The starting design is a 67-residue minibinder directed at a hemerythrin-like domain-containing protein from Fundidesulfovibrio magnetotacticus.

Target sequence: MPGSTEELFKLIEWKSEYDCAVRTLNCQHKDTAIFLNKWFTDIKLQRIKQGRVATYLDDKIQYFEHFCSQHFAFEEDVITILCTRFKFNPEHYEKHIACHKNFYSSLLKVLAEQISYFKKHGDTTTIEDLIGDSLKDISRWWFYHITTGERRTGGVSDNEYRSYINSFSPHQKIDLLNEIVSKSHLPD

Starting design: MRFKNLSKKEKDELVEKLLDYLEELISYRSNYRANYPDSDGDSYDRERYTFRIMKELIKLISELLED

Here is the predicted structure of the unmutated complex.
């Protein structure tokens, strides 16, 4: 019985060592891993009802595009605060923004186009394989972006600001969280 | 000394719990925005209420840290 519910390809295996001192970032990074692992598994094991694959993929890409937009906006706000209020390296911000733009244009756009093609032309084994390969490439980008900052991410990763935040005193942490709370506040 | 009835250990434990709750509220706000992009009306009221709570938690944590 456990095997029937737990067959899951782990394109990203989440580990607590990837956490930083801002819980929201940790939750967003972990949620991405869970989302991508589940999405790939559903395609790879053909767990989507025949005749509903196009709707499923459309729902997934719409959700993922919005999630990425919200996550990158939040992360960029945190890095902006670190640079402007806590003397973090401003060069990191510029590289990080460029990294996010490259993700959109080189990976997310390609996946969205493949799903659009699938919707127009129907389900073929080739299109499913291409979508699966794009999910692998996206998962690899996210893993390196969160952890090491390899060449694939322009040498920029969350590890640099993670180490910086993880060194914060309780006073520095509450000041950071106050800036985060205030920066994202909606108008009355 | 508003908190002199609390030991250092008790203050540290309270700060940790209040920080945990504050971080949960920040995550709730971010998760709601990420998952419910169409819910603008009710989201304003919810976010204003959550914002007020978060600012009160920040004030309380800051007071505990200052002693």
């Amino acid at each position: 019985m456990p095997g029937s519910t737990e067959e899951l390809f782990k394109l990203i295996e989440w580990k607590s060592e990837y956490d930083c001192a801002v819980r929201t970032l940790n939750c967003q990074h972990k949620d991405t891993a869970i989302f991508l692992n589940k999405w790939f598994t559903d395609i790879k094991l053909q767990r989507i009802k025949q005749g509903r694959v196009a709707t499923y993929l459309d729902d997934k890409i719409q959700y993922f595009e919005h999630f990425c937009s919200q996550h990158f906006a939040f992360e960029e706000d945190v890095i902006t605060i670190l640079c402007t209020r806590f003397k973090f390296n401003p060069e990191h911000y510029e590289k990080h923004i460029a990294c996010h733009k490259n993700f959109y244009s080189s990976l997310l756009k390609v996946l969205a186009e493949q799903i659009s093609y699938f919707k127009k032309h129907g389900d073929t084994t080739t299109i499913e394989d291409l979508i699966g390969d794009s999910l692998k490439d996206i998962s690899r980008w996210w893993f390196y972006h969160i952890t090491t900052g390899e060449r694939r991410t322009g040498g920029v990763s969350d590890n640099e600001y993670r180490s910086y935040i993880n060194s914060f005193s309780p006073h520095q942490k509450i000041d950071l969280l106050n800036e985060i709370v205030s920066k994202s506040h909606l108008p009355d | 000394m508003r908190f002199k009835n609390l030991s250092k250990k008790e203050k540290d434990e309270l700060v940790e719990k209040l920080l945990d709750y504050l971080e949960e509220l920040i995550s709730y706000r971010s998760n709601y925005r990420a998952n419910y992009p169409d819910s603008d009306g009710d989201s304003y009221d919810r976010e204003r209420y959550t914002f007020r709570i978060m600012k009160e938690l920040i004030k309380l944590i800051s007071e505990l840290l200052e002693d």

Two binder helices form most of the interface. On helix 1, D20 and E23 make salt bridges with target R23 and K173, I26 rests against target F74, L177 and V181, and the far end reaches target Y63, H66 and F67. Helix 2 follows the target from P170 to L186, presenting F51, M54, K55, I58 and L65.

All structures and outcomes here come from computation, not from an assay. Each mutant is compared with the working design, the best so far, which is initially the starting design.

## Mutant 1: E23R/R33Y

E23R/R33Y has a marked predicted consequence for complex formation: a large loss. In the working design, E23 pairs with target K173 and hydrogen-bonds to the backbone of target R23, while R33, further along helix 1, bonds to target H66 and S184. The mutant cannot be placed reliably on the target. Putting a positive charge beside lysine and arginine is a plausible cause, though R33Y may contribute.

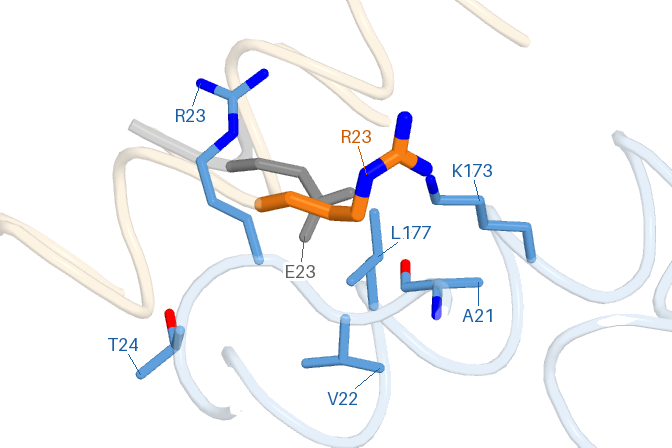
E23R, laid onto the working design's pose near target R23, K173 and L177, with the old side chain gray, the new one orange and target residues blue. Each close-up shows one of several predicted models, with close polar atoms joined by dashes; the discussion ignores those that don't recur across predictions.

## Mutant 2: S30P/I58S

For the S30P/I58S mutant, predicted binding affinity declines sharply. On helix 2, I58 lies against target I174, N178 and V181; serine trades that packing for a hydrogen bond to N178. Binder S30 only grazes the target, but proline may distort helix 1, and nearby contacts with target Y63 and H66 disappear. Either edit could be costly.

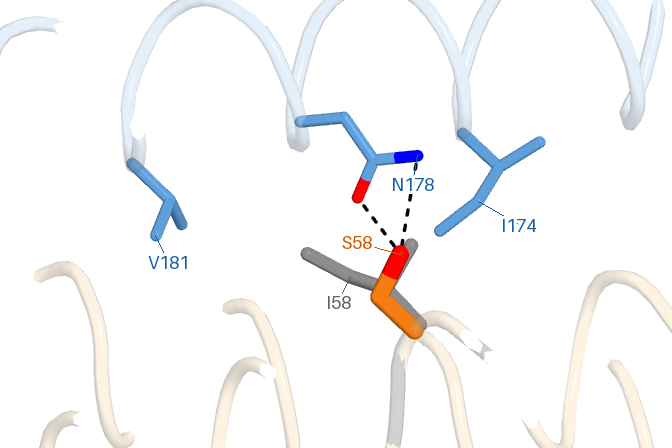
I58S beside target I174, N178 and V181.

## Mutant 3: N35M/M54V

Our calculations indicate that N35M/M54V disfavors complex formation. Methionine at the end of helix 1 still touches target Y63 but loses asparagine's hydrogen bond. Valine on helix 2 keeps the contact with target V181. Elsewhere, binder I26 parts from target F74 and binder I58 from target V181, suggesting a looser fit beyond the edited sites.

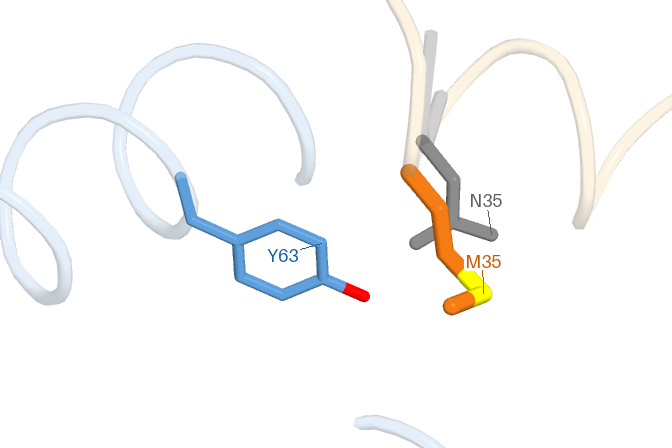
N35M beside target Y63.

## Mutant 4: N35F/I58F

The modelled consequence of N35F/I58F is a large loss in binding. Both rings find additional partners: F35 reaches target F67, though without the hydrogen bond to Y63, and F58 reaches target L177. However, binder Y44 leaves target L186, and binder K55 loses its bond to target S182. Extra bulk at 58 may displace helix 2.

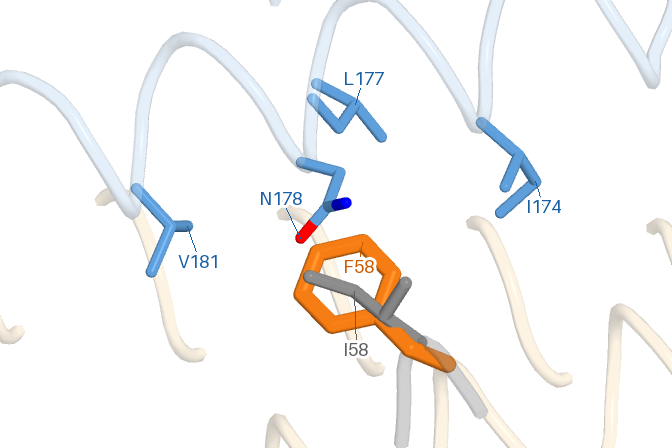
I58F among target I174, L177, N178 and V181.

## Mutant 5: I26L/L65Y

With I26L/L65Y, computed affinity falls steeply. Leucine at 26 keeps target F74 but exchanges L177 and V181 for I180. Near the end of helix 2, tyrosine at 65 abandons target P170 and H171 for I174, which binder I58 no longer touches. Both helices repack, so this mutant alone cannot show which edit matters more.

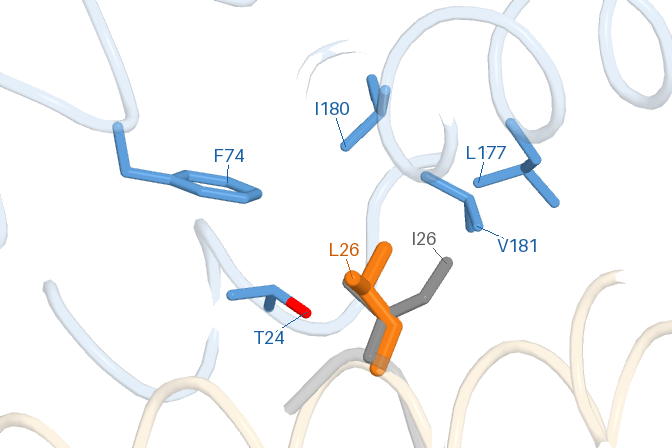
I26L with target F74, L177, I180 and V181.

## Mutant 6: P37E/F51M

The calculations indicate that P37E/F51M works against complex formation. The loop residue P37 rests on target H66, whereas glutamate finds no lasting partner. On helix 2, F51 spans target V181 and H185, while methionine retains only V181, and binder K55 loses its bond to target N178. Reduced packing at either site could explain the decline.

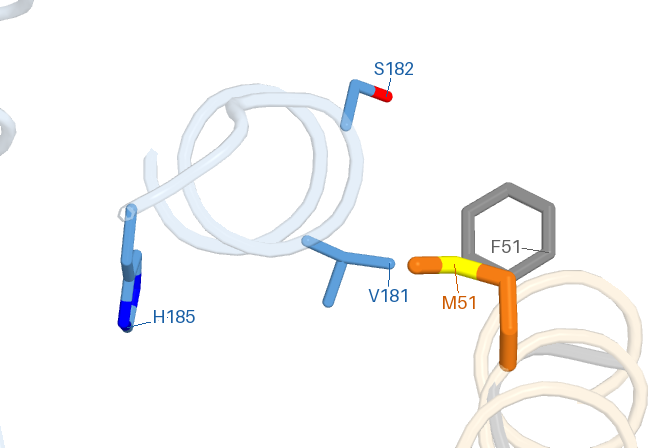
F51M near target V181, S182 and H185.

## Mutant 7: R48M/I58L

R48M/I58L brings a predicted loss in binding. On helix 2, R48 merely brushes target D188, and methionine makes no stable contact. Leucine at 58 keeps target N178 and V181 but misses I174. New hydrogen bonds to target Q28 and H66 accompany lost contacts with Y63, P170 and L177. Since leucine matches isoleucine in size, branching may matter at 58, although R48M is not excluded.

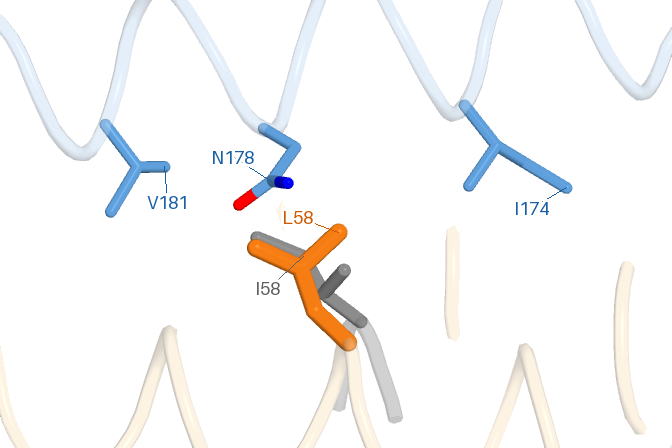
I58L against target I174, N178 and V181.

## Mutant 8: F51D/I58A

For F51D/I58A, expected affinity drops substantially. Aspartate gives up the ring's packing against target V181 and H185, and alanine scarcely reaches target I174 and N178. Between them, binder K55 loses its hydrogen bonds to target N178 and S182. These polar bonds may depend on the flanking hydrophobic residues to hold helix 2 in place.

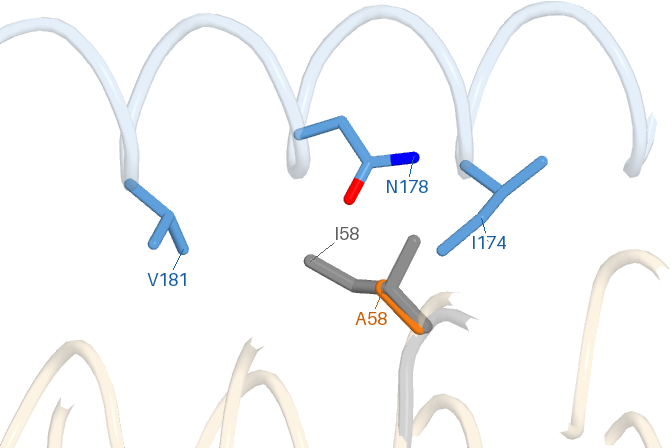
I58A opposite target I174, N178 and V181.

## Mutant 9: R48Q/K55S/L65Y

Our calculations indicate that R48Q/K55S/L65Y strongly disfavors the complex. Position 48 remains peripheral, while the short serine at 55 loses lysine's bonds to target N178 and S182. Tyrosine at 65 keeps target H171 but shifts from P170 to I174. As in mutant 5, binder I58 loses target I174, hinting that the tyrosine crowds it out.

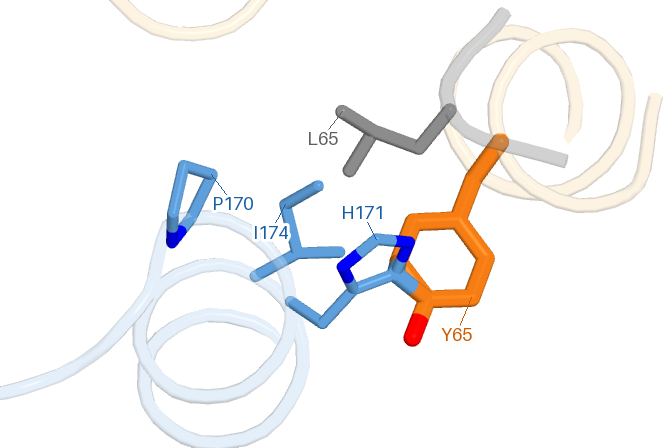
L65Y beside target P170, H171 and I174.

## Mutant 10: F51L/I58A

The computed consequence of F51L/I58A is a large loss in binding. Leucine at 51 contacts target L186 in place of V181 and H185, alanine again offers almost no packing, and binder K55 again loses its hydrogen bonds. New bonds from binder R29 and R33 to the backbone of target H185 do not compensate. Keeping 51 hydrophobic thus fails to rescue a design carrying I58A, and the starting design remains the working design.

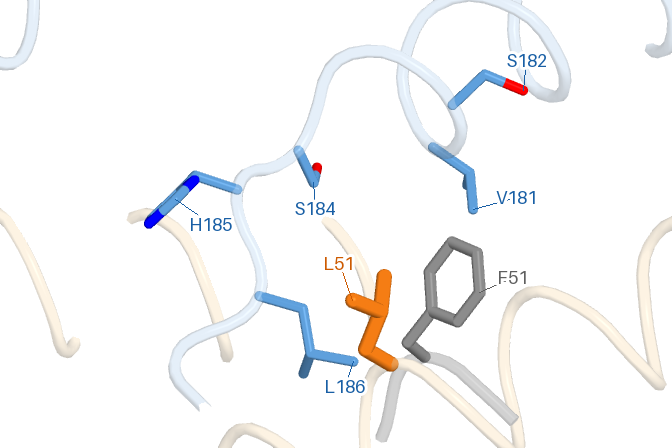
F51L near target V181, H185 and L186.

## Mutant 11: L19F/N35Q

For the L19F/N35Q mutant, predicted binding affinity improves. On helix 1, L19 touches only target I174, whereas phenylalanine spreads across P170, K173, I174 and L177. Glutamine at 35 lets go of target Y63, so that hydrogen bond appears dispensable. Binder S30 gains a bond to target Q28, and the backbone bond to target H66 passes from binder R33 to A34. The ring's broader packing is the likelier source of the gain, though neither edit is tested alone. Both pass into the working design.

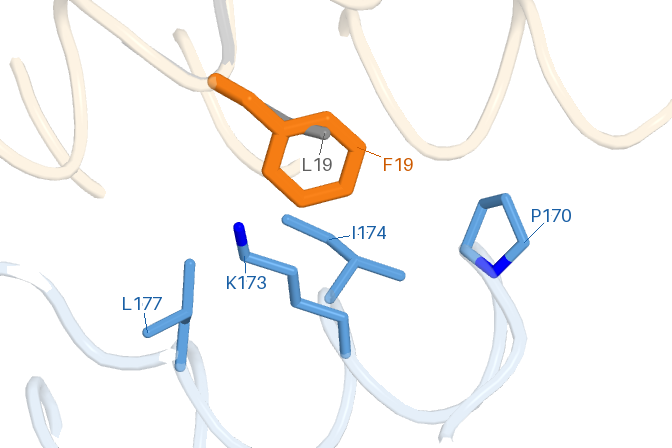
L19F against target P170, K173, I174 and L177.

## Mutant 12: E23D/I26M/F51E

By our calculations, E23D/I26M/F51E heavily disfavors complex formation. Aspartate at 23 preserves the charge but loses the salt bridge to target K173 and the bond to the backbone of target R23, presumably for lack of reach. Methionine at 26 moves from target F74, L177 and V181 to T24 and I180. Glutamate at 51 only skims the surface, a poor chemical match for target V181. The damage cannot be apportioned among these edits.

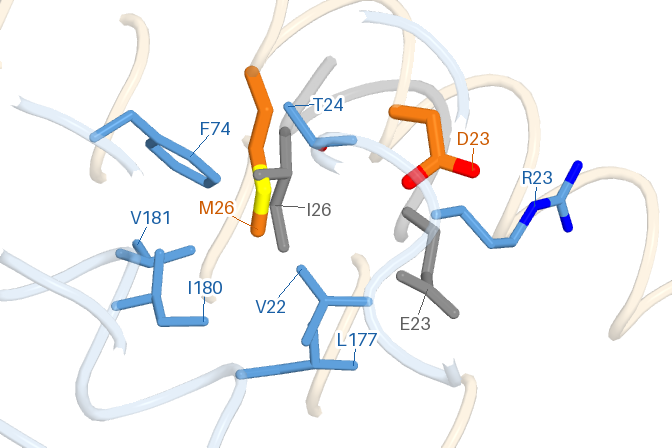
E23D/I26M with target R23, T24, F74, L177, I180 and V181.

## Mutant 13: E23A/S30A/Y44N

E23A/S30A/Y44N leads to a large predicted loss in binding. Alanine at 23 still touches target R23 and makes a backbone bond to target T24, but cannot pair with K173. S30A removes the bond to target Q28, and Y44N, on helix 2, gives up target L186 and P187. Binder F19 also slips from target K173 and I174 toward R23, suggesting that the lost contacts help position helix 1.

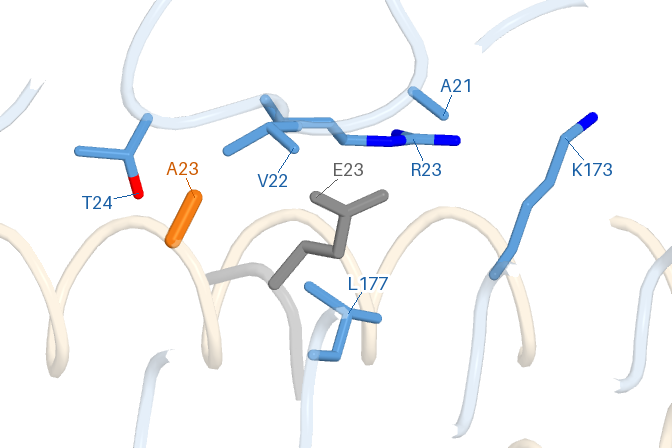
E23A near target R23, T24, K173 and L177.

## Mutant 14: A34I/F51Y/E66N

With A34I/F51Y/E66N, modelled affinity rises. Isoleucine at 34, on helix 1, retains alanine's contact with target Q70 and backbone bond to H66, and adds packing against the aromatic Y63 and F67. Tyrosine at 51 preserves the ring's contacts with target V181 and H185. At the end of helix 2, asparagine at 66 turns a glancing contact with target H171 into a hydrogen bond, and binder L65 gains target I174. The new packing and the new bond may both help, and all three edits are carried forward.

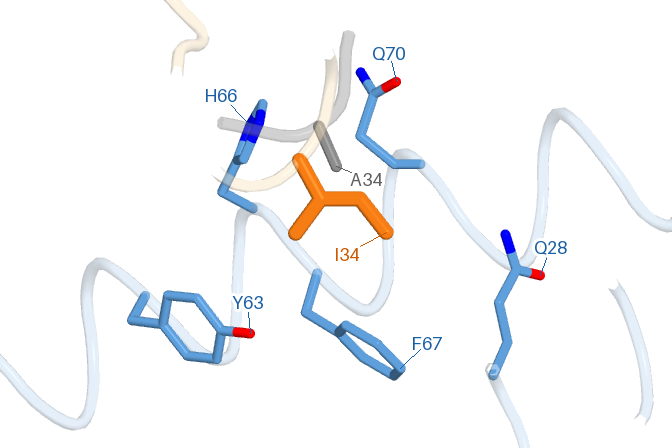
A34I among target Y63, H66, F67 and Q70.

## Mutant 15: I26L/S39L

Our calculations indicate that I26L/S39L is roughly neutral toward complex formation. Leucine at 26 contacts target I180 in place of F74, L177 and V181, while leucine at the previously unengaged loop position 39 reaches target L186. The effects may cancel, or both may be small. This casts more suspicion on L65Y in mutant 5, although the backgrounds differ. Neither edit is kept.

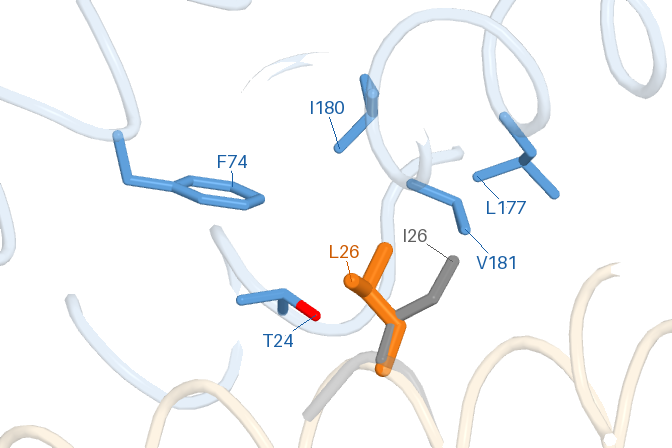
I26L near target T24, F74, L177, I180 and V181.

## What the target asks of a binder

The best design overall is mutant 14, which carries L19F/A34I/N35Q/F51Y/E66N relative to the start. It is predicted to bind better than the starting design, and its interface is modelled with confidence.

Final design: MRFKNLSKKEKDELVEKLFDYLEELISYRSNYRIQYPDSDGDSYDRERYTYRIMKELIKLISELLND

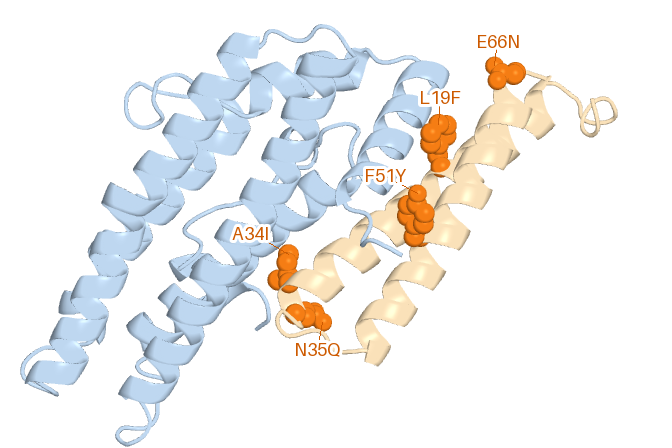
The whole final complex, with the target pale blue, the binder pale orange and side chains that differ from the start as orange spheres.

Because every mutant combines edits, preferences at single positions are inferences. On binder helix 1, the predictions favor phenylalanine at 19 over the target patch from P170 to L177, and a larger hydrophobe such as isoleucine at 34 against target Y63 and F67. Position 23 appears to need both the charge and the length of glutamate to reach target K173. Isoleucine suits 26, though leucine can be tolerated, and 35 need not contact the target.

On helix 2, they favor an aromatic ring at 51 against target V181 and H185, lysine at 55 for target N178 and S182, isoleucine at 58 between target I174 and V181, and leucine at 65 against target P170 and H171. Asparagine at 66 offers that histidine a hydrogen bond.

The predictions argue against shortening or reversing the acid at 23, proline within helix 1, acids at 51 and tyrosine at 65. They also discourage replacing I58, where mutants with smaller, larger and differently branched side chains all fare worse.